# Designing a minibinder against a putative ModE-family regulator

The target is a putative transcriptional regulator of the ModE family from Thermoproteaceae, or possibly one domain of it.

Target sequence: MSVSVRFRVWIEVGDRHVIGPGGYEILKAIDEVGSISGAARKLGMSYRFVWNYVDRMEKTLGVKLVDARKGGRGRGGAKLTPEGQALLKYYEEILEEMNQVASKWSQELTQRFRNLTSYDL

Starting binder sequence: MRSEAREELIELFRQAAENFNEDLEEEADRVERMSDEELKEFMKRNKPELRFLASDAPGPGDEFFYYLFN

Computed backbone of the complex, before any changes:
Amino acid sequence: MSVSVRFRVWIEVGDRHVIGPGGYEILKAIDEVGSISGAARKLGMSYRFVWNYVDRMEKTLGVKLVDARKGGRGRGGAKLTPEGQALLKYYEEILEEMNQVASKWSQELTQRFRNLTSYDL
Amino acid sequence: MRSEAREELIELFRQAAENFNEDLEEEADRVERMSDEELKEFMKRNKPELRFLASDAPGPGDEFFYYLFN
């Protein structure tokens, strides 16, 4: 028997959603592919959905996260701004720490659930 | 598709409108009006977006996604 602790992380400013697991995947795909349309295709999502999500994050934070003008200089691309890179990095750092906690408790509960399920009624 | 899928998708889109984008309220209205055949194709075509909406913020999460597609 193995036990797995799972979690989801999303970041809010006040009561307004900024980024969650899917938003992270979107920013990471834009960073890797170099375009919003390419990121959308990689993720199997529509261009409009991806664009609207990025726009929503930017409006909520009041900063630009993706610079489509830079990529558009001849190839129709996009690049994360320094703020977009920072947000991506912050989310990754949070995930790393949350993964460590989840791993610790997955191991701990694997041991403890053996005791729980070993005590028959 | 399960017979409850329409009502669950409507609720998903209404929650998503609160969390992400008010325009998603119009998607809830569209789902309400779809035939069963249109809804089945809509769900199949938009599975990545629906998973995203179910999981990206406070809401039903993966259990709802599994229920919706299984």

Every structure and effect on binding described here comes from computer prediction, not from laboratory measurement.

## Glutamate 4 to aspartate, phenylalanine 20 to tryptophan

What do these swaps, in the binder's opening loop and first helix, do to the starting design?

Predicted affinity increases, and the mutant becomes the baseline. The start has no reliable placement, but now Trp20 rests against the target's His17 and hydrogen-bonds through its backbone to the target's Arg56. Asp4 makes no lasting contact, so the larger ring is the likelier cause, though neither swap is tested alone.

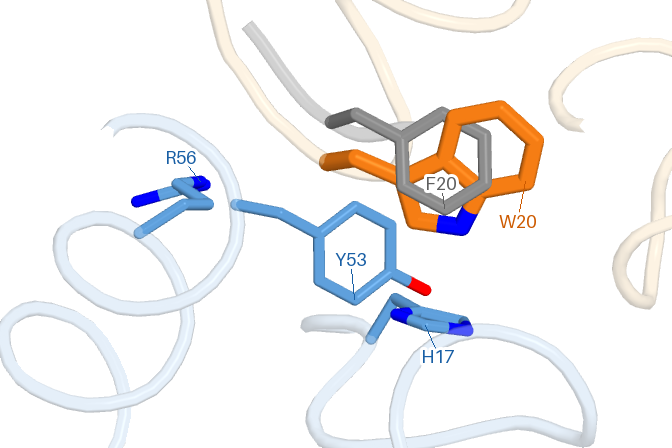
Phenylalanine 20 to tryptophan beside target His17, Tyr53 and Arg56, with the old side chain gray, the new one orange and target residues blue. Dashes in these pictures mark polar contacts in a single prediction; the discussion ignores those that don't recur across predictions.

## Glutamate 49 to alanine, serine 55 to alanine, phenylalanine 64 to valine

How does the binder fare with smaller side chains in its third and fourth helices?

It ranks far lower, with no dependable pose. In the baseline, Glu49 lies against target Met45 and Phe49 and hydrogen-bonds to the backbone of Ser46, a bond alanine's methyl cannot make. Ser55 bonds to target Arg8 through its backbone, and Phe64 has no regular contact. The loss cannot be assigned to one swap.

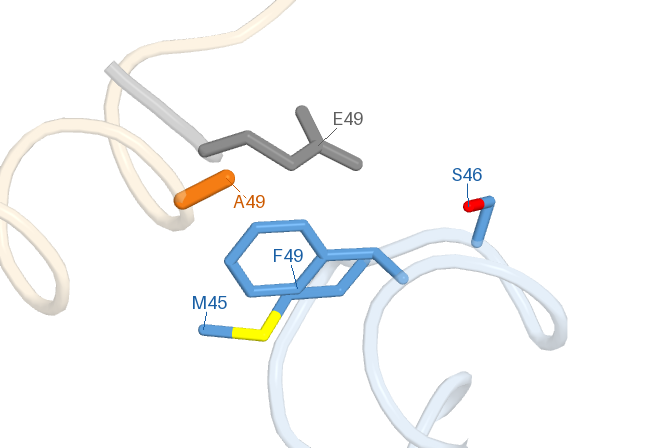
Glutamate 49 to alanine, with target Met45, Ser46 and Phe49.

## Asparagine 19 to tyrosine, leucine 24 to tyrosine

What follows from placing a tyrosine in each of the binder's first two helices?

Predicted affinity decreases, and the placement becomes uncertain. Asn19 only grazes target His17 and Leu24 has no stable partner, so the old contacts do not explain the drop.

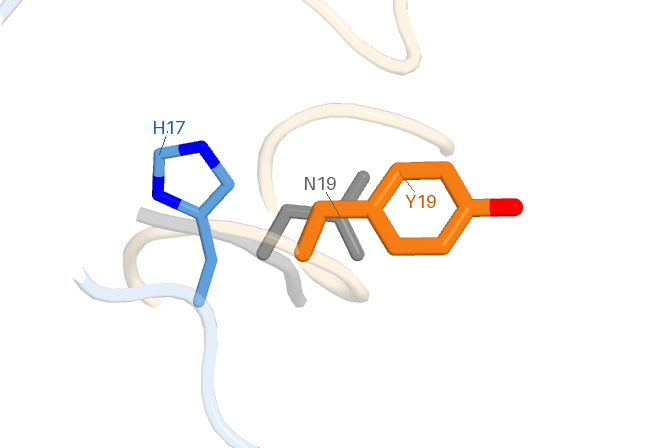
Asparagine 19 to tyrosine, with target His17.

## Asparagine 19 to tyrosine, serine 55 to alanine

And if the same first-helix tyrosine is paired with a swap in the binder's third helix?

This mutant is predicted to bind much more weakly and has no settled position. Alanine removes a hydroxyl, but Ser55 bonds to target Arg8 through its backbone, which alanine shares. Neither that nor Asn19's faint touch on target His17 accounts for the result.

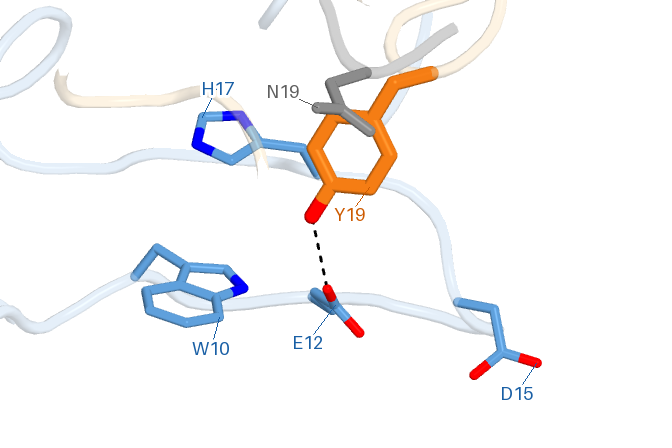
Asparagine 19 to tyrosine, with target Trp10, Glu12, Asp15 and His17.

## Asparagine 21 to threonine, glutamate 49 to aspartate, glycine 59 to serine

How do modest changes in two binder loops and the third helix play out?

The mutant comes out far behind in the prediction, without a trustworthy pose. In the baseline, Asn21 leans on target Arg56 and Gly59's backbone bonds to Arg8. Aspartate keeps Glu49's charge but may fall short of the target's Ser46 backbone, while serine may restrict the loop that holds Gly59.

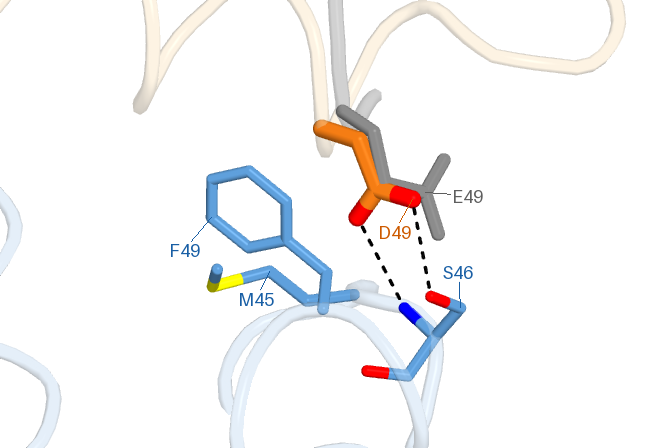
Glutamate 49 to aspartate, with target Met45, Ser46 and Phe49.

## Asparagine 21 to methionine, leucine 53 to phenylalanine, aspartate 56 to threonine, alanine 57 to phenylalanine

What happens when these contacting binder residues become more hydrophobic?

Predicted affinity is far lower, and no clear pose emerges. The binder's Asp56 hydrogen-bonds to target Tyr53 and the Gly22 backbone, which threonine may struggle to reproduce. Phenylalanines could also crowd the places where Ala57 meets target Arg8, Trp10 and Pro21, and where Leu53 meets Phe49. Asn21's contact with target Arg56 is disturbed too.

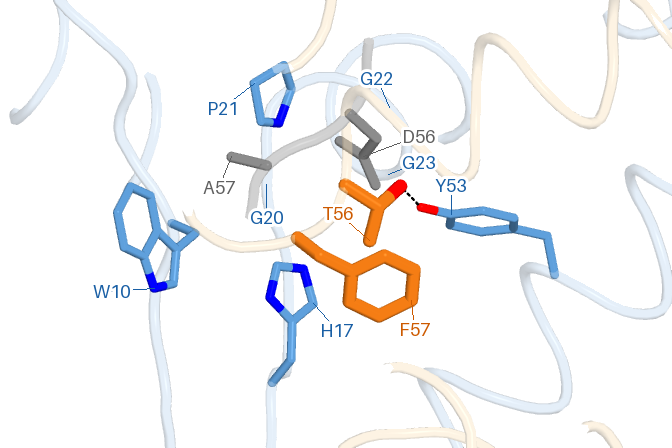
Aspartate 56 to threonine and alanine 57 to phenylalanine, with target Trp10, His17, Gly20 to Gly23 and Tyr53.

## Serine 3 to proline, asparagine 19 to tyrosine, phenylalanine 52 to alanine

What if the binder gains a ring in its first helix, loses one in its third and takes a proline near its start?

It ranks higher, and all three swaps carry forward. Tyr19 packs against target His17, while Pro3 stays out of contact. Phe52 had touched target Gly22, Ile26, Met45, Phe49 and Tyr53; Ala52 keeps Phe49 and adds a backbone hydrogen bond to Tyr53.

The smaller residue may let the helix reseat, since binder Pro48, Leu53 and Asp56 gain contacts with target Met45, Tyr53 and His17, respectively. Some contacts with target Arg8 and Trp10 go. Tyr19 also appears in two lower-ranked mutants, so its company seems to matter.

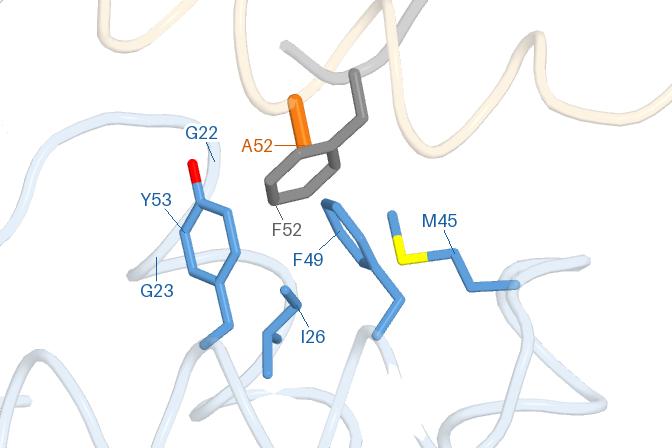
Phenylalanine 52 to alanine, with target Gly22, Gly23, Ile26, Met45, Phe49 and Tyr53.

## Glutamate 49 to arginine, aspartate 56 to leucine

What is the effect of replacing both acids in the binder's third helix?

Predicted affinity decreases sharply, and the pose becomes unreliable. The baseline's Asp56 bonds to target Tyr53 and the backbone of Gly22 and Gly23. These glycines lie near the start of a helix, where exposed backbone NH groups typically welcome a carboxylate. Leucine cannot accept such bonds, and arginine reverses the charge beside target Ser46.

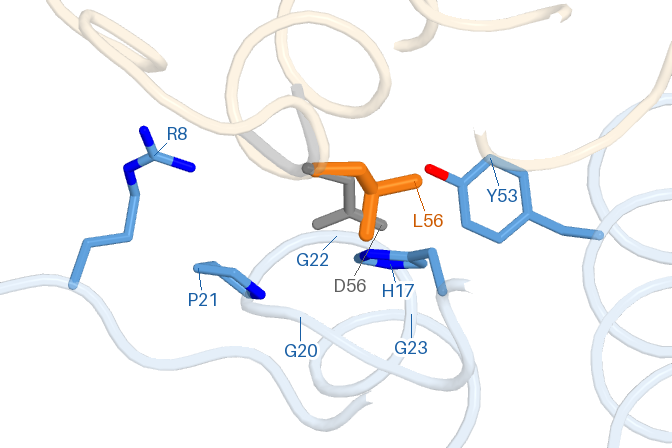
Aspartate 56 to leucine, overlaid on the earlier design's pose, with target Arg8, His17, Gly20 to Gly23 and Tyr53.

## Tyrosine 19 to tryptophan, aspartate 56 to serine, glycine 59 to tyrosine

How does the binder respond to a small polar residue at 56 and larger rings at 19 and 59?

It is predicted to bind far more weakly, with no firm placement. Serine can hydrogen-bond but lacks aspartate's charge and reach toward the target glycines. The added bulk might also disturb Tyr19's contact with target His17 or Gly59's backbone bond to Arg8.

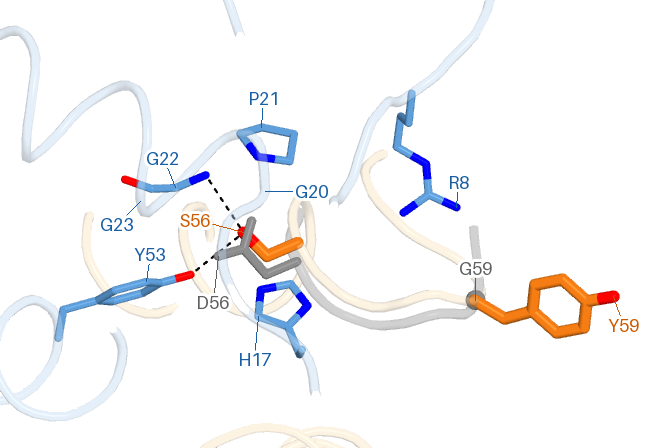
Aspartate 56 to serine and glycine 59 to tyrosine, with target Arg8, His17, Gly20 to Gly23 and Tyr53.

## Proline 48 to alanine, serine 55 to threonine

What do these two swaps along the binder's third helix change?

The mutant ranks lower. Pro48 sits against target Gly44 and Met45, whereas alanine only skims that area. Thr55 keeps the backbone bond to target Arg8 but loses Pro21, and binder Leu53 leaves target Tyr53. Looser packing may outweigh a new backbone bond from Asp56 to target His17.

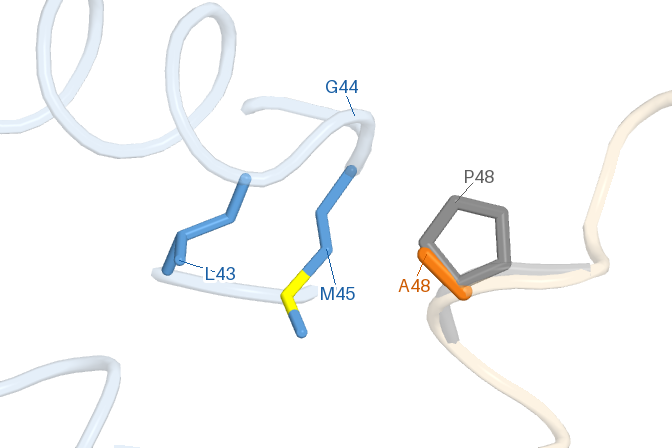
Proline 48 to alanine, with target Leu43, Gly44 and Met45.

## Tyrosine 19 to tryptophan, asparagine 21 to histidine, glutamate 49 to lysine

Where do larger rings around the binder's first helix and a reversed charge in its third lead?

The mutant comes out behind in the prediction. Trp19 still meets target His17, but Lys49 keeps only Phe49, losing Met45 and the Ser46 bond. His21 trades target Arg56 for Asn52, Trp20 moves from His17 and Arg56 to Ile26 and Phe49, and binder Asp23 forms a salt bridge with target Arg48. Together these suggest a shifted, less favorable fit.

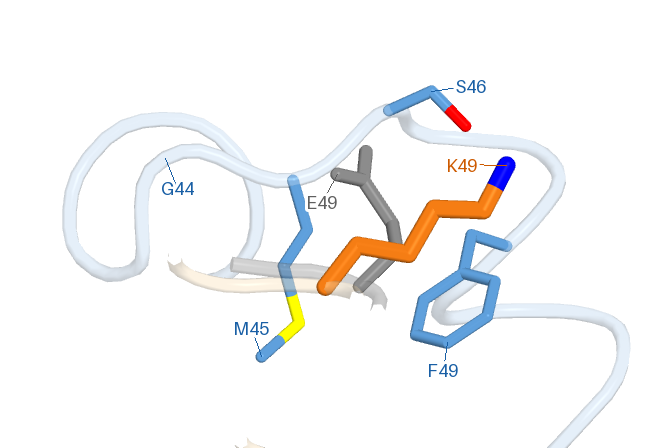
Glutamate 49 to lysine, with target Gly44, Met45, Ser46 and Phe49.

## Tryptophan 20 to isoleucine, leucine 24 to tyrosine, proline 48 to glycine, serine 55 to alanine

What comes of shrinking three of the binder's contact residues while adding a ring to its second helix?

Predicted affinity is higher, making this the new baseline. Ile20 retains target His17 and Arg56 but gives up Tyr53, and Tyr24 reaches target Phe49, which leucine did not. Gly48 makes only glancing contact, while nearby Arg51 gains a bond to the target's Leu43 backbone. Ala55 stays against target Pro21, although its backbone bond to Arg8 and Ala52's to Tyr53 drop out.

Tyr24 and Ala55 both occur in earlier mutants that ranked lower, so the benefit probably depends on the combination.

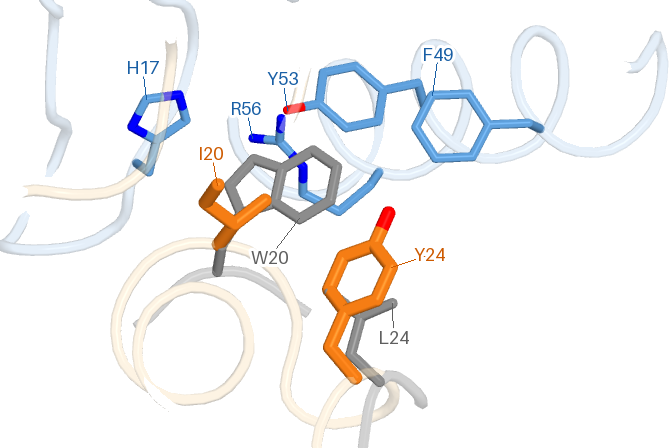
Tryptophan 20 to isoleucine and leucine 24 to tyrosine, with target His17, Phe49, Tyr53 and Arg56.

## Tyrosine 19 to threonine, aspartate 56 to alanine, glycine 59 to alanine

What happens with small side chains at all three of these binder positions?

Predicted affinity is much lower, and no convincing pose remains. Tyr19 only brushes target His17 in this baseline, and Gly59 bonds to Arg8 by its backbone. The clearest chemical loss is Asp56's carboxylate, as alanine offers no side-chain bonds to target Gly22, Gly23 or Tyr53.

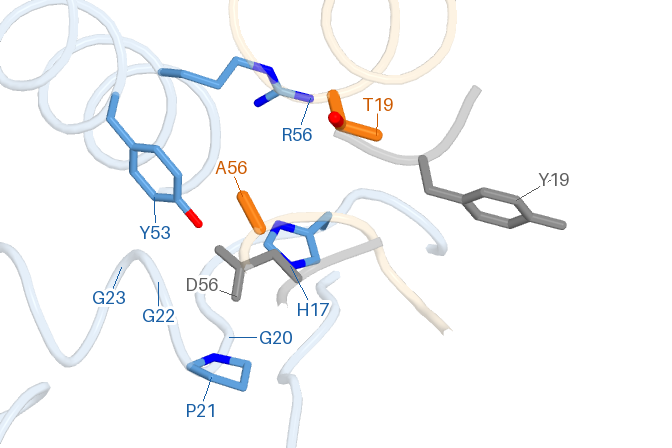
Aspartate 56 to alanine and tyrosine 19 to threonine, with target His17, Gly20 to Gly23, Tyr53 and Arg56.

## Glycine 48 to asparagine, proline 60 to methionine, aspartate 62 to glutamate

How does an amide in the binder's third helix fare alongside swaps in the following loop and helix?

The mutant is predicted to bind more tightly and takes over as the baseline. Unlike glycine, Asn48 packs against target Gly44 and Met45 and hydrogen-bonds to the backbone of Leu43 and Gly44, as Arg51 loses its Leu43 bond. An amide suits the free carbonyls typical of a helix's end.

Met60, like proline, hardly reaches target Arg8, and Glu62 has no steady partner. Elsewhere, Tyr19 pairs backbones with target His17 and Pro58 meets Trp10, so Asn48 cannot take sole credit.

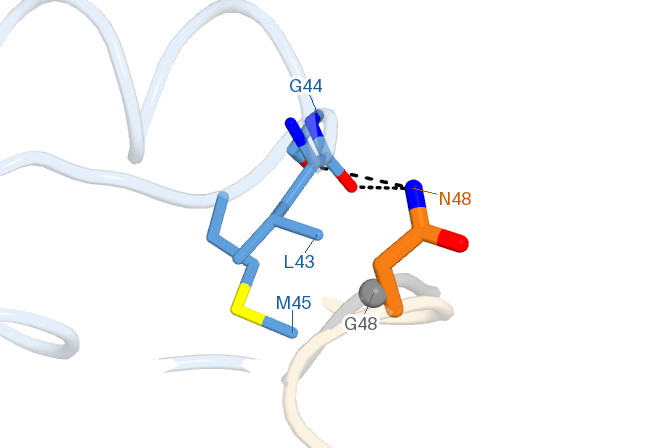
Glycine 48 to asparagine, with target Leu43, Gly44 and Met45.

## Tyrosine 24 to glycine, glutamate 49 to asparagine, alanine 52 to serine, leucine 53 to glutamine

What if the binder's face toward target Phe49 becomes more polar and loses a ring?

It ranks far lower and has no reliable placement. Glu49, Ala52 and Leu53 all rest on that target ring, with Leu53 also covering Tyr53 and Tyr24 lightly touching both. Polar replacements probably suit this aromatic patch poorly, and glycine may weaken the second helix.

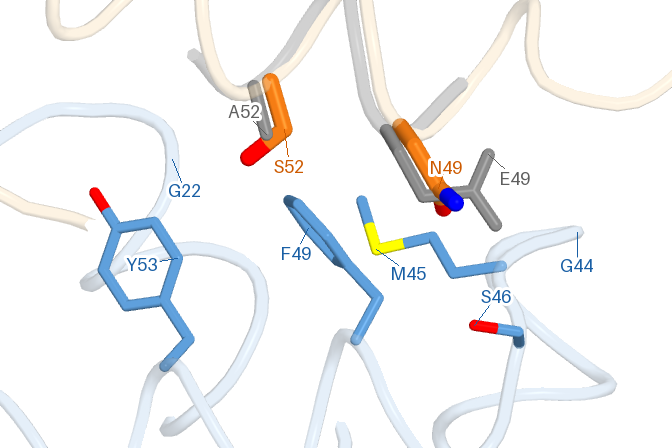
Glutamate 49 to asparagine and alanine 52 to serine, with target Gly22, Gly44 to Ser46, Phe49 and Tyr53.

## Aspartate 23 to isoleucine, asparagine 48 to glycine, glutamate 49 to alanine

What results from removing these polar side chains from the binder's second and third helices?

Predicted affinity is about the same, and the baseline stays. Ala49 keeps only target Phe49, and Gly48 has just a backbone bond to Gly44. Perhaps in compensation, Ile23 finds target Asn52, Tyr24 settles on Phe49 and Arg51 bonds to Leu43 again. Glu49 and Asn48 therefore look dispensable in this setting.

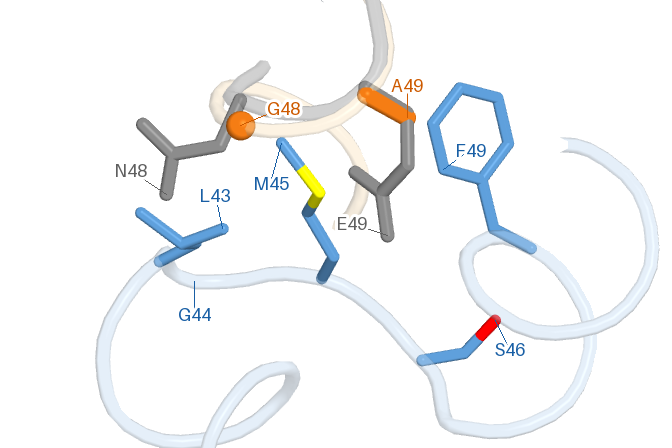
Asparagine 48 to glycine and glutamate 49 to alanine, with target Leu43 to Ser46 and Phe49.

## Alanine 54 to proline, alanine 55 to glycine, glycine 61 to glutamate, glutamate 63 to tryptophan

How do swaps from the binder's third helix through to its fourth affect the prediction?

The mutant comes out far behind, with its position unresolved. In the baseline, Ala55 touches target Pro21 and bonds through its backbone to Arg8, while the other three only graze Arg8 or Arg6. Proline followed by glycine could unravel the helical turn that presents Asp56.

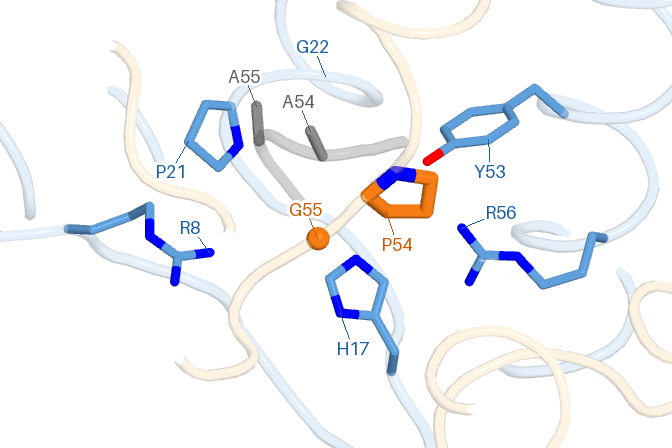
Alanine 55 to glycine and alanine 54 to proline, overlaid on the earlier design's pose, with target Arg8, His17, Pro21, Gly22, Tyr53 and Arg56.

## Tyrosine 24 to phenylalanine, glutamate 49 to arginine, leucine 53 to glutamine, alanine 57 to histidine

What follows from these swaps in the binder's second and third helices and the loop beyond?

Predicted affinity decreases greatly. Arg49 still lies against target Met45 and Phe49 but lacks the Ser46 bond, and Gln53 loses target Tyr53. Phe24 only skims Tyr53, while His57 keeps the backbone bond to Arg8. Asn48 also leaves target Gly44 and Tyr19 loses its backbone pairing with His17, suggesting a widely loosened interface.

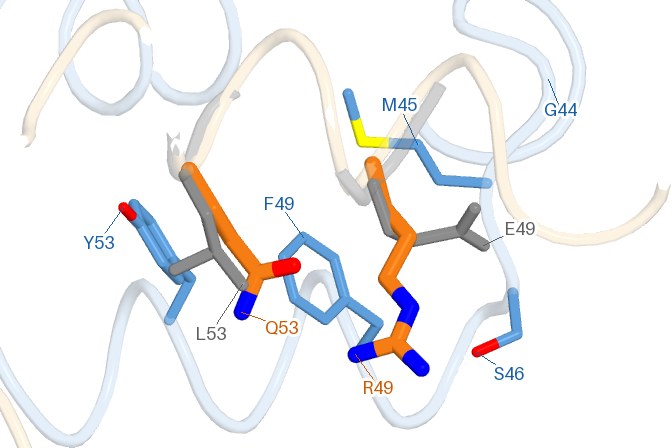
Glutamate 49 to arginine and leucine 53 to glutamine, with target Gly44 to Ser46, Phe49 and Tyr53.

## What the predictions favor against this target

The best design is the baseline formed when Asn48, Met60 and Glu62 are introduced. It ranks far higher than the start and has a confidently modelled interface.

Final binder sequence: MRPDAREELIELFRQAAEYINEDYEEEADRVERMSDEELKEFMKRNKNELRALAADAPGMGEEFFYYLFN

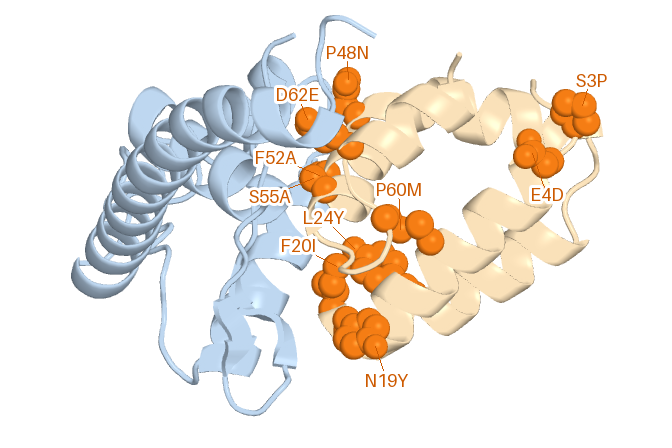
The whole final complex, with the target pale blue, the binder pale orange and side chains that differ from the start as orange spheres.

The predictions favor an interface built on the binder's third helix. Asp56 supplies a carboxylate to target Tyr53 and the Gly22 and Gly23 backbone; every mutant replacing it ranks far lower, though each carries other swaps. A small Ala52 and a hydrophobic Leu53 cover the aromatic patch of target Phe49 and Tyr53. Asn48 and Glu49 bond to the target backbone from Leu43 to Ser46, although both can go when other contacts are gained, and Arg51 forms a salt bridge with target Glu25.

On the flanks, binder Ala55, Ala57 and Pro58 offer their backbones to target Arg8, with Ala55 against Pro21 and Pro58 against Trp10. Binder Tyr19, Ile20 and Asn21 meet target His17 and Arg56, with a hydrophobic side chain favored at 20.

With the caution that no swap is tested alone, the predictions argue against losing Asp56, putting a positive charge at 49, making Leu53 polar, enlarging Ala57 or Gly59, and placing helix breakers at 54 and 55.